The target was a bacterial DsrE family protein, or possibly one domain of it. The site combined helix, strand and loop surfaces, with exposed leucines and prolines set among charged side chains.

Target sequence: MKKVAVVVRDPGRQYEALRSALGCLLEDHQVSYVVLHEEIKPDEAFSDNLGFLEEMEGRRYSNNPANAEKYDFTLLGLPEIGELLREQEIIIPF

Starting antibody Fv: VH: QVQLQETGGGLVQPGASMKLSCKASGFDITKYVMYWVRQRPGQGLEWVAWILSEGTLTDYNDKVKGRATITRDTSSNTAYLQMSSLTSEDTAVYYCARLDPQDDYWGQGTTVTVSS VL: DIVLTQTPLTLPVSPGQRATISCRASQSLLFDTYNELQWYQQKPGQPPKLLVYWASNLASGVPARFSGSGSGTDFTLTIHPVEPEDFATYFCQQSLQNPLTFGGGTKLEIK

Predicted starting complex, target first:
Amino acid sequence: MKKVAVVVRDPGRQYEALRSALGCLLEDHQVSYVVLHEEIKPDEAFSDNLGFLEEMEGRRYSNNPANAEKYDFTLLGLPEIGELLREQEIIIPF
Amino acid sequence: QVQLQETGGGLVQPGASMKLSCKASGFDITKYVMYWVRQRPGQGLEWVAWILSEGTLTDYNDKVKGRATITRDTSSNTAYLQMSSLTSEDTAVYYCARLDPQDDYWGQGTTVTVSS
Amino acid sequence: DIVLTQTPLTLPVSPGQRATISCRASQSLLFDTYNELQWYQQKPGQPPKLLVYWASNLASGVPARFSGSGSGTDFTLTIHPVEPEDFATYFCQQSLQNPLTFGGGTKLEIK
């Protein structure tokens, strides 16, 4: 069991990052999925995988208020995201 | 419709403790960082502490570290700030706030006066 | 800690004139394409109110006479034309890193 953060800054890689986060959850890690800047644009597969993230007790964070309002992300500013990342054992950037 | 209301201020003696409450309505406090910010008489704003989720992630200003504890009760949608070993330097208006990257929501503040 | 230095401390202006308030950061506030600098207005006996986020974006409901500009370490809040309700204290604030810090304030006063 390790604390893992998957952090995506590239909007074109948001779905790839989500699948990586799910892979870490399947390996029994504690996972935070962090989306910076851009609102997600989920299709059905993306939405299903967000559902799986929640079912497996993964957490989702973003600094974009639209992600919090529309897609149930926990809203953090950069200072709080920085503190979150300092507590992680593994950080996987996208 | 977002509202924040602080309570718990008043006159306290040096060396005493206090517990401030911030009741939130119109949003779920588990989804946002909640802040305590204070303002001494005639001075600027100073961050005191913030909390994300039930004690999972917190941080404190160095001036209060070791004598301050920020908590929350999700069932009552309320955040708390406890401080001990109060001195005259802690005399201030204490605001609770939700400081989103693009928006802000503040309570009206509660005044704590530390005097002998 | 990131120090924010505001100038001037007090700015006397007449209604209808232009007010310009400066904020200088001790280090760059730029993260990717975003400057993590906010401006707040505070009137006596009231909490602060957000005016500008990310250096230049107006918060919801803020009149167009307010504008923010600048990048990196040097930022400006401009009010034009100044209206009677704008006489207040203005603070810059950075959100790049902990601890969150505020400028010392600029009091806009009627001339």

Residues marked HC or LC belong to the binder's heavy or light chain, numbered sequentially along each, and unmarked residues belong to the target. All structures and binding changes were computed, and none was confirmed by measurement. Each candidate was built on and compared with the baseline, the best design so far.

## Candidate 1

With LC Phe31→Leu and LC Leu96→Pro, the predicted grip on the target was far looser. LC Phe31 had rested against His37 and Leu78, while LC Leu96 had only grazed Leu78 and Pro79. The variant could not be placed reliably. Either the lost ring or a proline-distorted CDR-L3 could have been responsible.

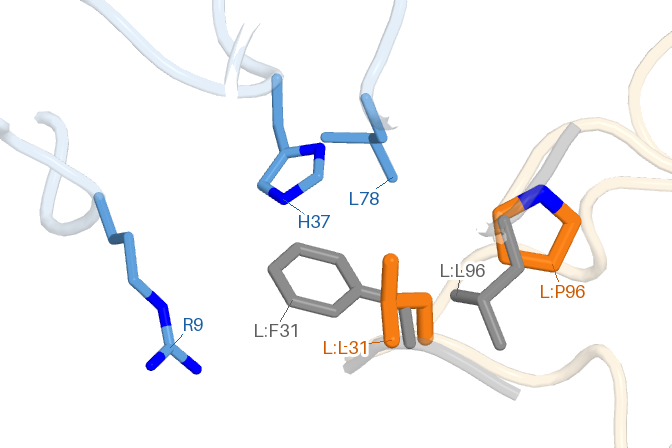
LC Phe31→Leu and LC Leu96→Pro near Arg9, His37 and Leu78, with old side chains gray, new ones orange and target residues blue. The close-ups each come from a single predicted structure, whose polar contacts are dashed; some don't hold up in repeat predictions, and the text doesn't count them.

## Candidate 2

Adding HC Lys31→Tyr and HC Pro101→Asp was expected to weaken binding. HC Lys31 had formed a salt bridge with Asp72 and hydrogen bonds to the target backbone, and HC Pro101 had lain against Asn63 and Leu75. No dependable pose emerged. Tyrosine could not keep the salt bridge and aspartate seemed ill suited to a leucine neighbour, but their effects were not separated.

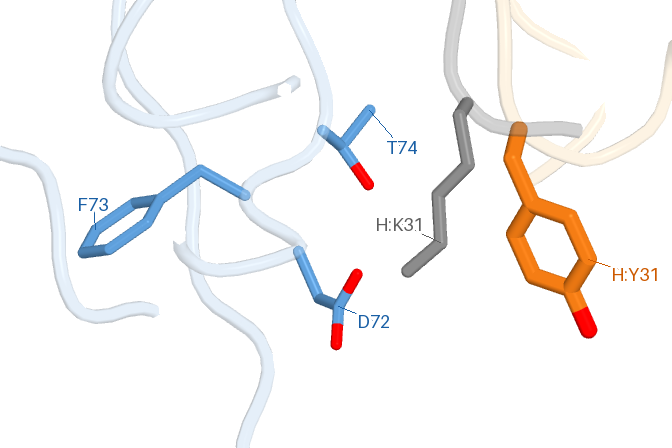
HC Lys31→Tyr with Asp72, Phe73 and Thr74.

## Candidate 3

LC Asp32→Gln with LC Asn98→Ile had essentially no effect on predicted binding, and neither was kept. The glutamine preserved a hydrogen bond to His37 but reduced the Arg9 salt bridge to simple contact. The isoleucine settled against Pro79 and Glu83, which the asparagine had only brushed. Extra packing may have offset the lost charge pair.

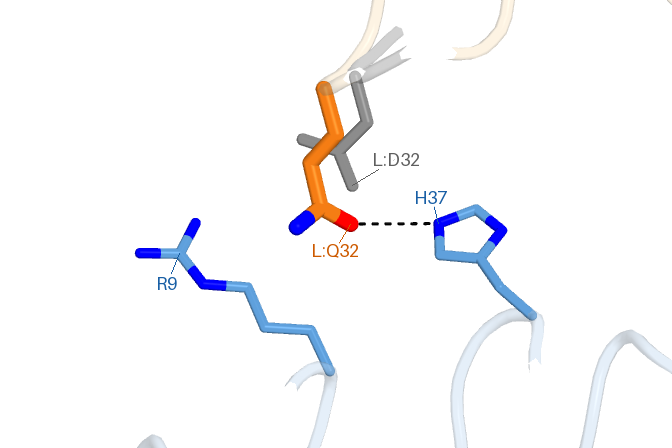
LC Asp32→Gln with Arg9 and His37.

## Candidate 4

The variant with HC Glu54→Leu and HC Pro101→Tyr had a tighter predicted grip and became the baseline. In CDR-H2, HC Leu54 reached Arg59, where the glutamate had made no lasting contact. In CDR-H3, HC Tyr101 gave up the proline's Asn63 contact but spread across Pro65, Leu75 and Gly77. The added nonpolar contact apparently outweighed the loss of HC Lys31's bonds to Asp72 and Leu75.

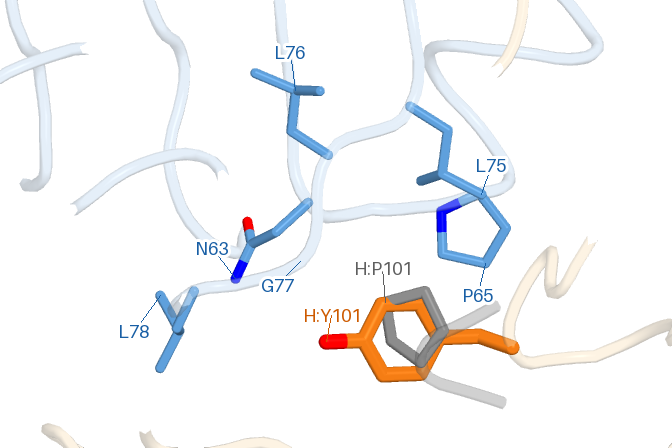
HC Pro101→Tyr with Asn63, Pro65, Leu75, Gly77 and Leu78.

## Candidate 5

Adding HC Thr58→Ile and LC Leu100→Tyr made computed binding weaker. HC position 58 stayed at the fringe of Glu83, while LC Tyr100 kept the leucine's Pro79 contact and gained a hydrogen bond to Glu80. These contacts did not explain the decline.

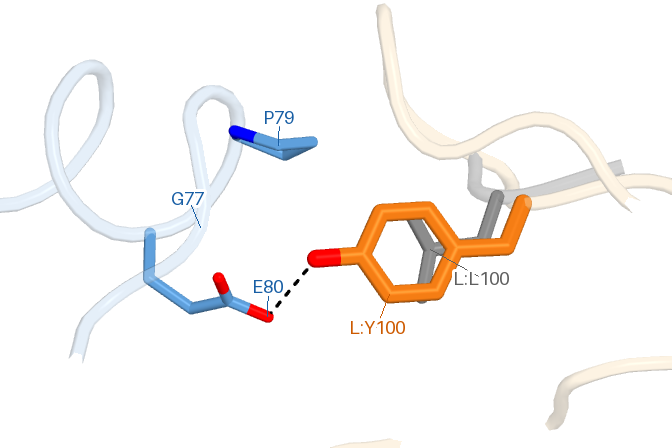
LC Leu100→Tyr with Gly77, Pro79 and Glu80.

## Candidate 6

HC Tyr101→Asn weakened predicted binding. The ring had covered Pro65, Leu75 and Gly77, whereas the asparagine only skimmed Asn63. HC Lys31 regained its Asp72 salt bridge and HC Tyr32 met Leu75, but this did not compensate. As a lone edit, it suggested that this patch favored a broad ring over a small polar group.

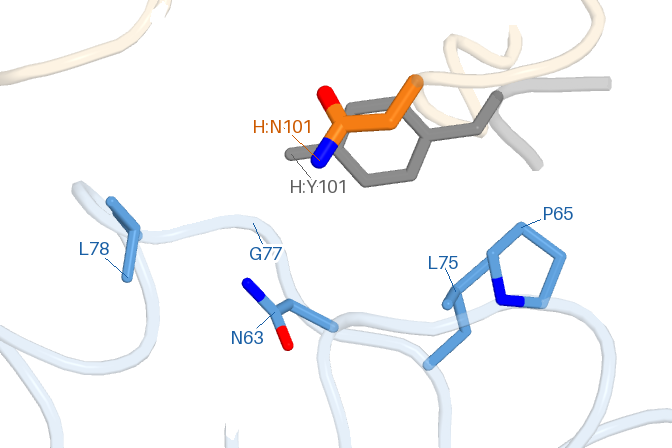
HC Tyr101→Asn with Asn63, Pro65, Leu75 and Gly77.

## Candidate 7

With HC Leu52→Asn and LC Phe31→Leu, the modelled grip was much looser. In the baseline, HC Leu52 had touched Tyr61 and Leu76, and LC Phe31 had nestled among Arg9, Leu36, His37 and Leu78. The variant's position was too uncertain to read contacts from. It shared the loss of the ring with candidate 1, though again alongside another edit.

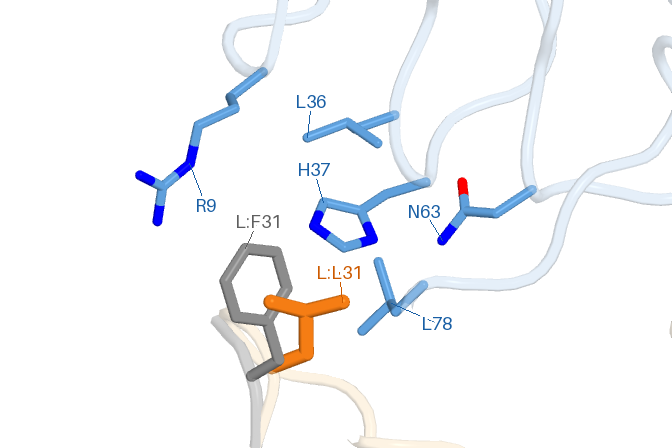
LC Phe31→Leu laid onto the earlier design's pose, with Arg9, Leu36, His37 and Leu78.

## Candidate 8

Adding LC Asn98→Ser was predicted to tighten binding, and it joined the baseline. Both side chains made only glancing contact with Pro79, and LC Leu100 lost its contact with that residue. The contacts offered no reason for the gain.

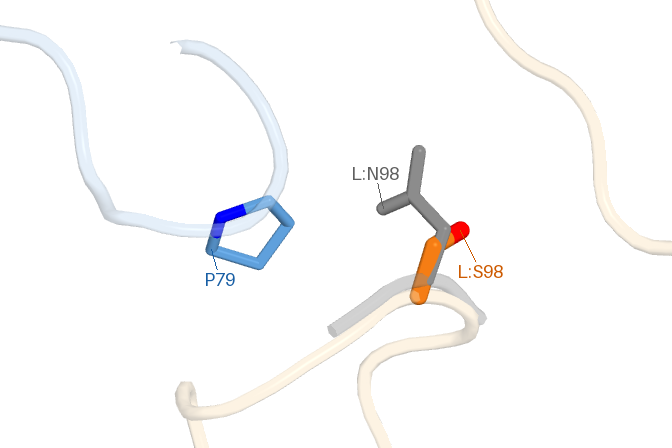
LC Asn98→Ser with Pro79.

## Candidate 9

HC Asp100→Asn with HC Asp103→Leu improved predicted binding, and both were carried forward. HC Asp100 had pressed against Leu75, while the asparagine only brushed Leu75 and Pro65. HC position 103 had no stable target contact either way. HC Leu99 gained Leu76, while HC Tyr101 lost Gly77 and HC Gln102 lost Pro65. Removing negative charge from CDR-H3 may have helped against this acidic site.

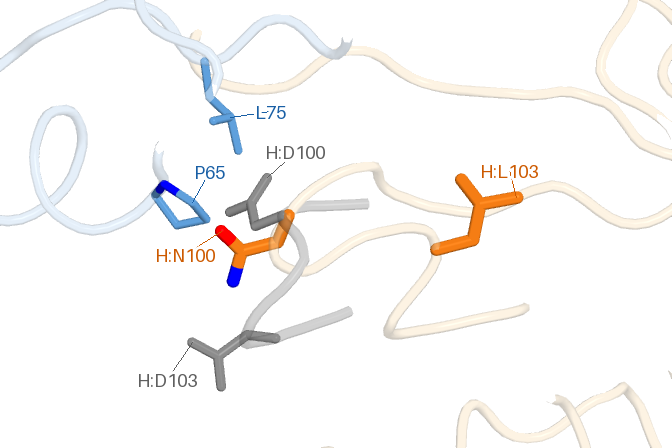
HC Asp100→Asn and HC Asp103→Leu with Pro65 and Leu75.

## Candidate 10

The LC Ser95→Leu variant's predicted grip was far looser. The serine had sat just within reach of Leu78 and Pro79, and the leucine made fuller contact with Pro79. That alone did not explain the drop, but the larger side chain may have crowded the base of CDR-L3.

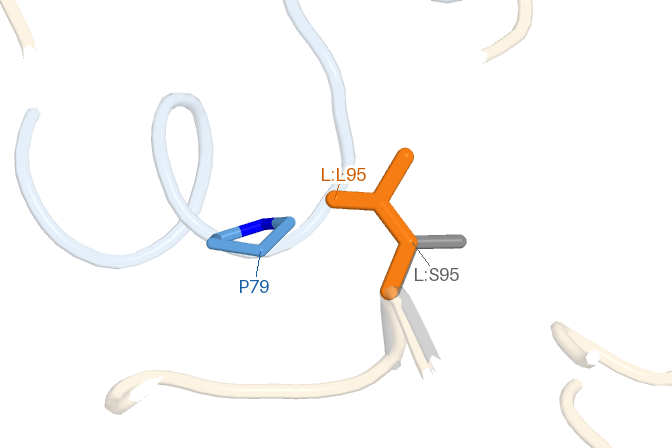
LC Ser95→Leu with Pro79.

## Candidate 11

Adding LC Phe31→Leu and LC Gln97→Glu was expected to make binding weaker. The leucine held His37 and Leu78 but lost the ring's contact with Leu36. LC position 97 remained marginal to Pro79, now carrying a negative charge. Reduced packing fitted the earlier results with LC Leu31, though the charge could also have contributed.

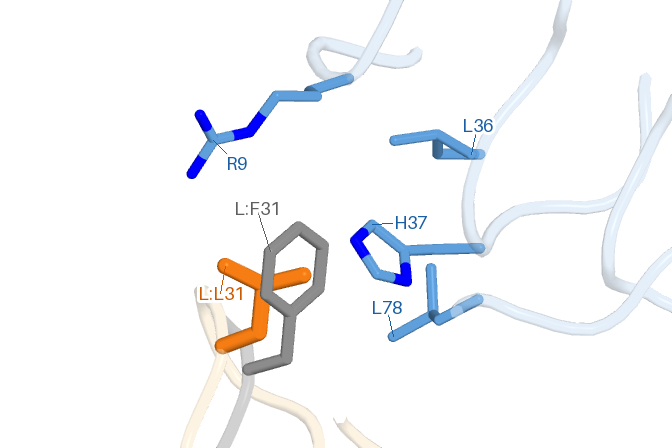
LC Phe31→Leu with Arg9, Leu36, His37 and Leu78.

## Candidate 12

HC Trp50→Lys with LC Trp54→Ser greatly weakened predicted binding. HC Trp50 had lain across Glu80 and Glu83, and the lysine formed salt bridges with both. LC Ser54 lost the tryptophan's contact with Pro65. Other contacts shifted too, with HC Leu57 leaving Glu83 and Leu84. Exposed charge pairs were probably a poor substitute for the surface the two rings had covered.

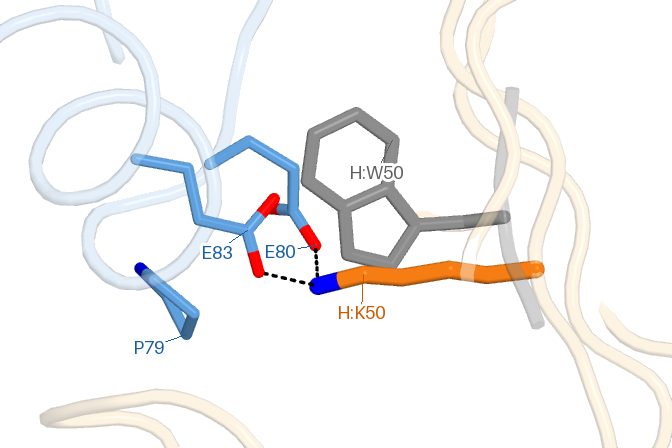
HC Trp50→Lys with Pro79, Glu80 and Glu83.

## Candidate 13

With HC Leu57→Arg and HC Tyr101→Pro, the computed grip was much looser. The arginine formed salt bridges with Glu83 and Glu87 but gave up the leucine's contact with Leu84. HC Pro101 still met Pro65, though with a smaller surface than tyrosine, and HC Leu52 shifted from Leu76 to Glu80. Lost nonpolar contact at either edited position could have outweighed the new charge pairs.

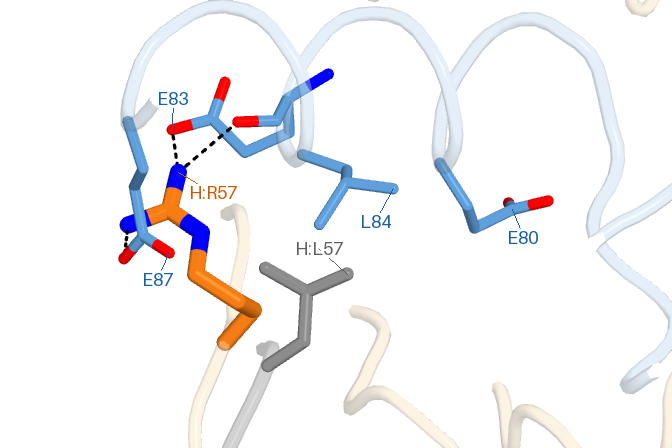
HC Leu57→Arg with Glu83, Leu84 and Glu87.

## Candidate 14

Adding HC Leu52→Asp was predicted to tighten binding, giving a new baseline. The leucine had leaned on Thr74 and Leu76, while the aspartate scarcely reached Leu76. HC Leu54, however, gained Arg59, Tyr61 and Thr74, even as HC Leu57 lost Glu83 and HC Leu99 lost Leu76. The shorter side chain may have let CDR-H2 settle differently. This also suggested that losing HC Leu52 was not in itself the problem in candidate 7.

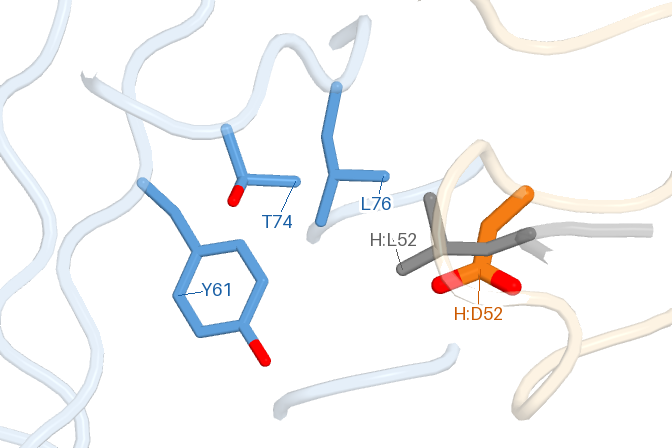
HC Leu52→Asp with Tyr61, Thr74 and Leu76.

## Candidate 15

HC Ser53→Pro with HC Thr56→Asp improved predicted binding, and both were kept. The serine had grazed Thr74 and Leu75, and the proline sat against Thr74, which HC Leu54 released. HC Asp56 turned a faint contact with Arg59 into a salt bridge. HC Lys31 again paired with Asp72, and HC Leu57 reached Glu87. A stiffer loop and a matched charge may both have helped.

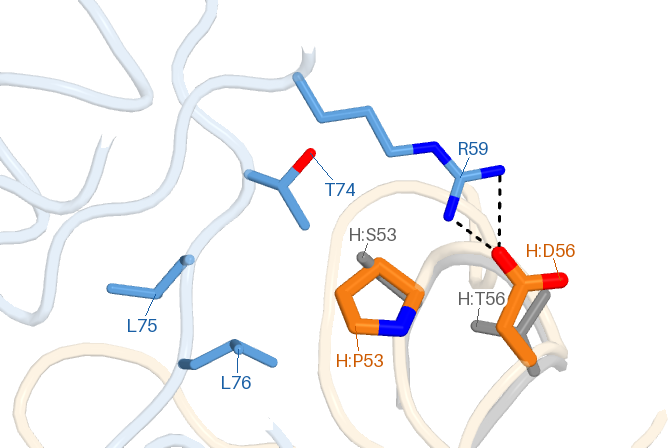
HC Ser53→Pro and HC Thr56→Asp with Arg59, Thr74, Leu75 and Leu76.

## Final design

Candidate 15 was the best overall, with a confidently modelled interface and far better predicted binding than the start. It carried HC Leu52→Asp, Ser53→Pro, Glu54→Leu, Thr56→Asp, Asp100→Asn, Pro101→Tyr and Asp103→Leu, all on the heavy chain, plus LC Asn98→Ser.

Final sequence: VH: QVQLQETGGGLVQPGASMKLSCKASGFDITKYVMYWVRQRPGQGLEWVAWIDPLGDLTDYNDKVKGRATITRDTSSNTAYLQMSSLTSEDTAVYYCARLNYQLDYWGQGTTVTVSS VL: DIVLTQTPLTLPVSPGQRATISCRASQSLLFDTYNELQWYQQKPGQPPKLLVYWASNLASGVPARFSGSGSGTDFTLTIHPVEPEDFATYFCQQSLQSPLTFGGGTKLEIK

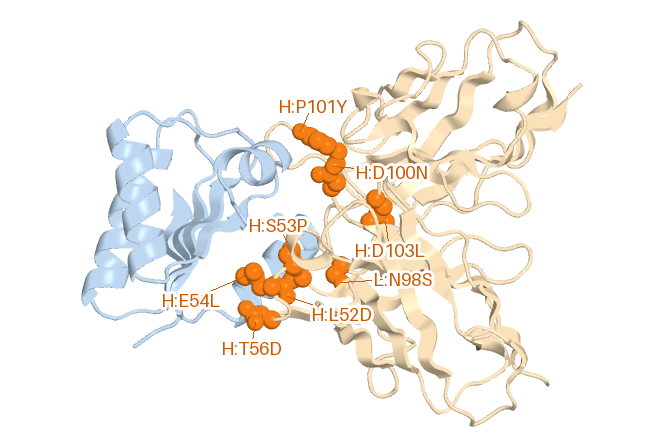
The final complex, with the target pale blue, the binder pale orange and side chains that differ from the start as orange spheres.

## What the predictions favored

The predictions favored aromatic rings at HC Tyr101 against Pro65, LC Phe31 among Arg9, Leu36, His37 and Leu78, and HC Trp50 across Glu80 and Glu83. Only the tyrosine was tested by a lone edit. Nonpolar side chains filled out the interface, with HC Val33 at Leu76, HC Pro53 at Thr74, HC Leu54 at Arg59 and Tyr61, and HC Leu57 at Leu84.

The final polar links joined HC Asp56 to Arg59, HC Lys31 to Asp72, HC Tyr35 to Glu80, and LC Asp32 to Arg9 and His37. Short polar side chains were preferred at HC 52 and LC 98, as was a less acidic CDR-H3.

The predictions argued against bulk at LC 95 and against shrinking the interface rings, probably including LC Trp54. Variants that traded HC Trp50 or HC Leu57 for a positive charge also fared badly, each alongside a second edit, despite new salt bridges to the target's glutamates.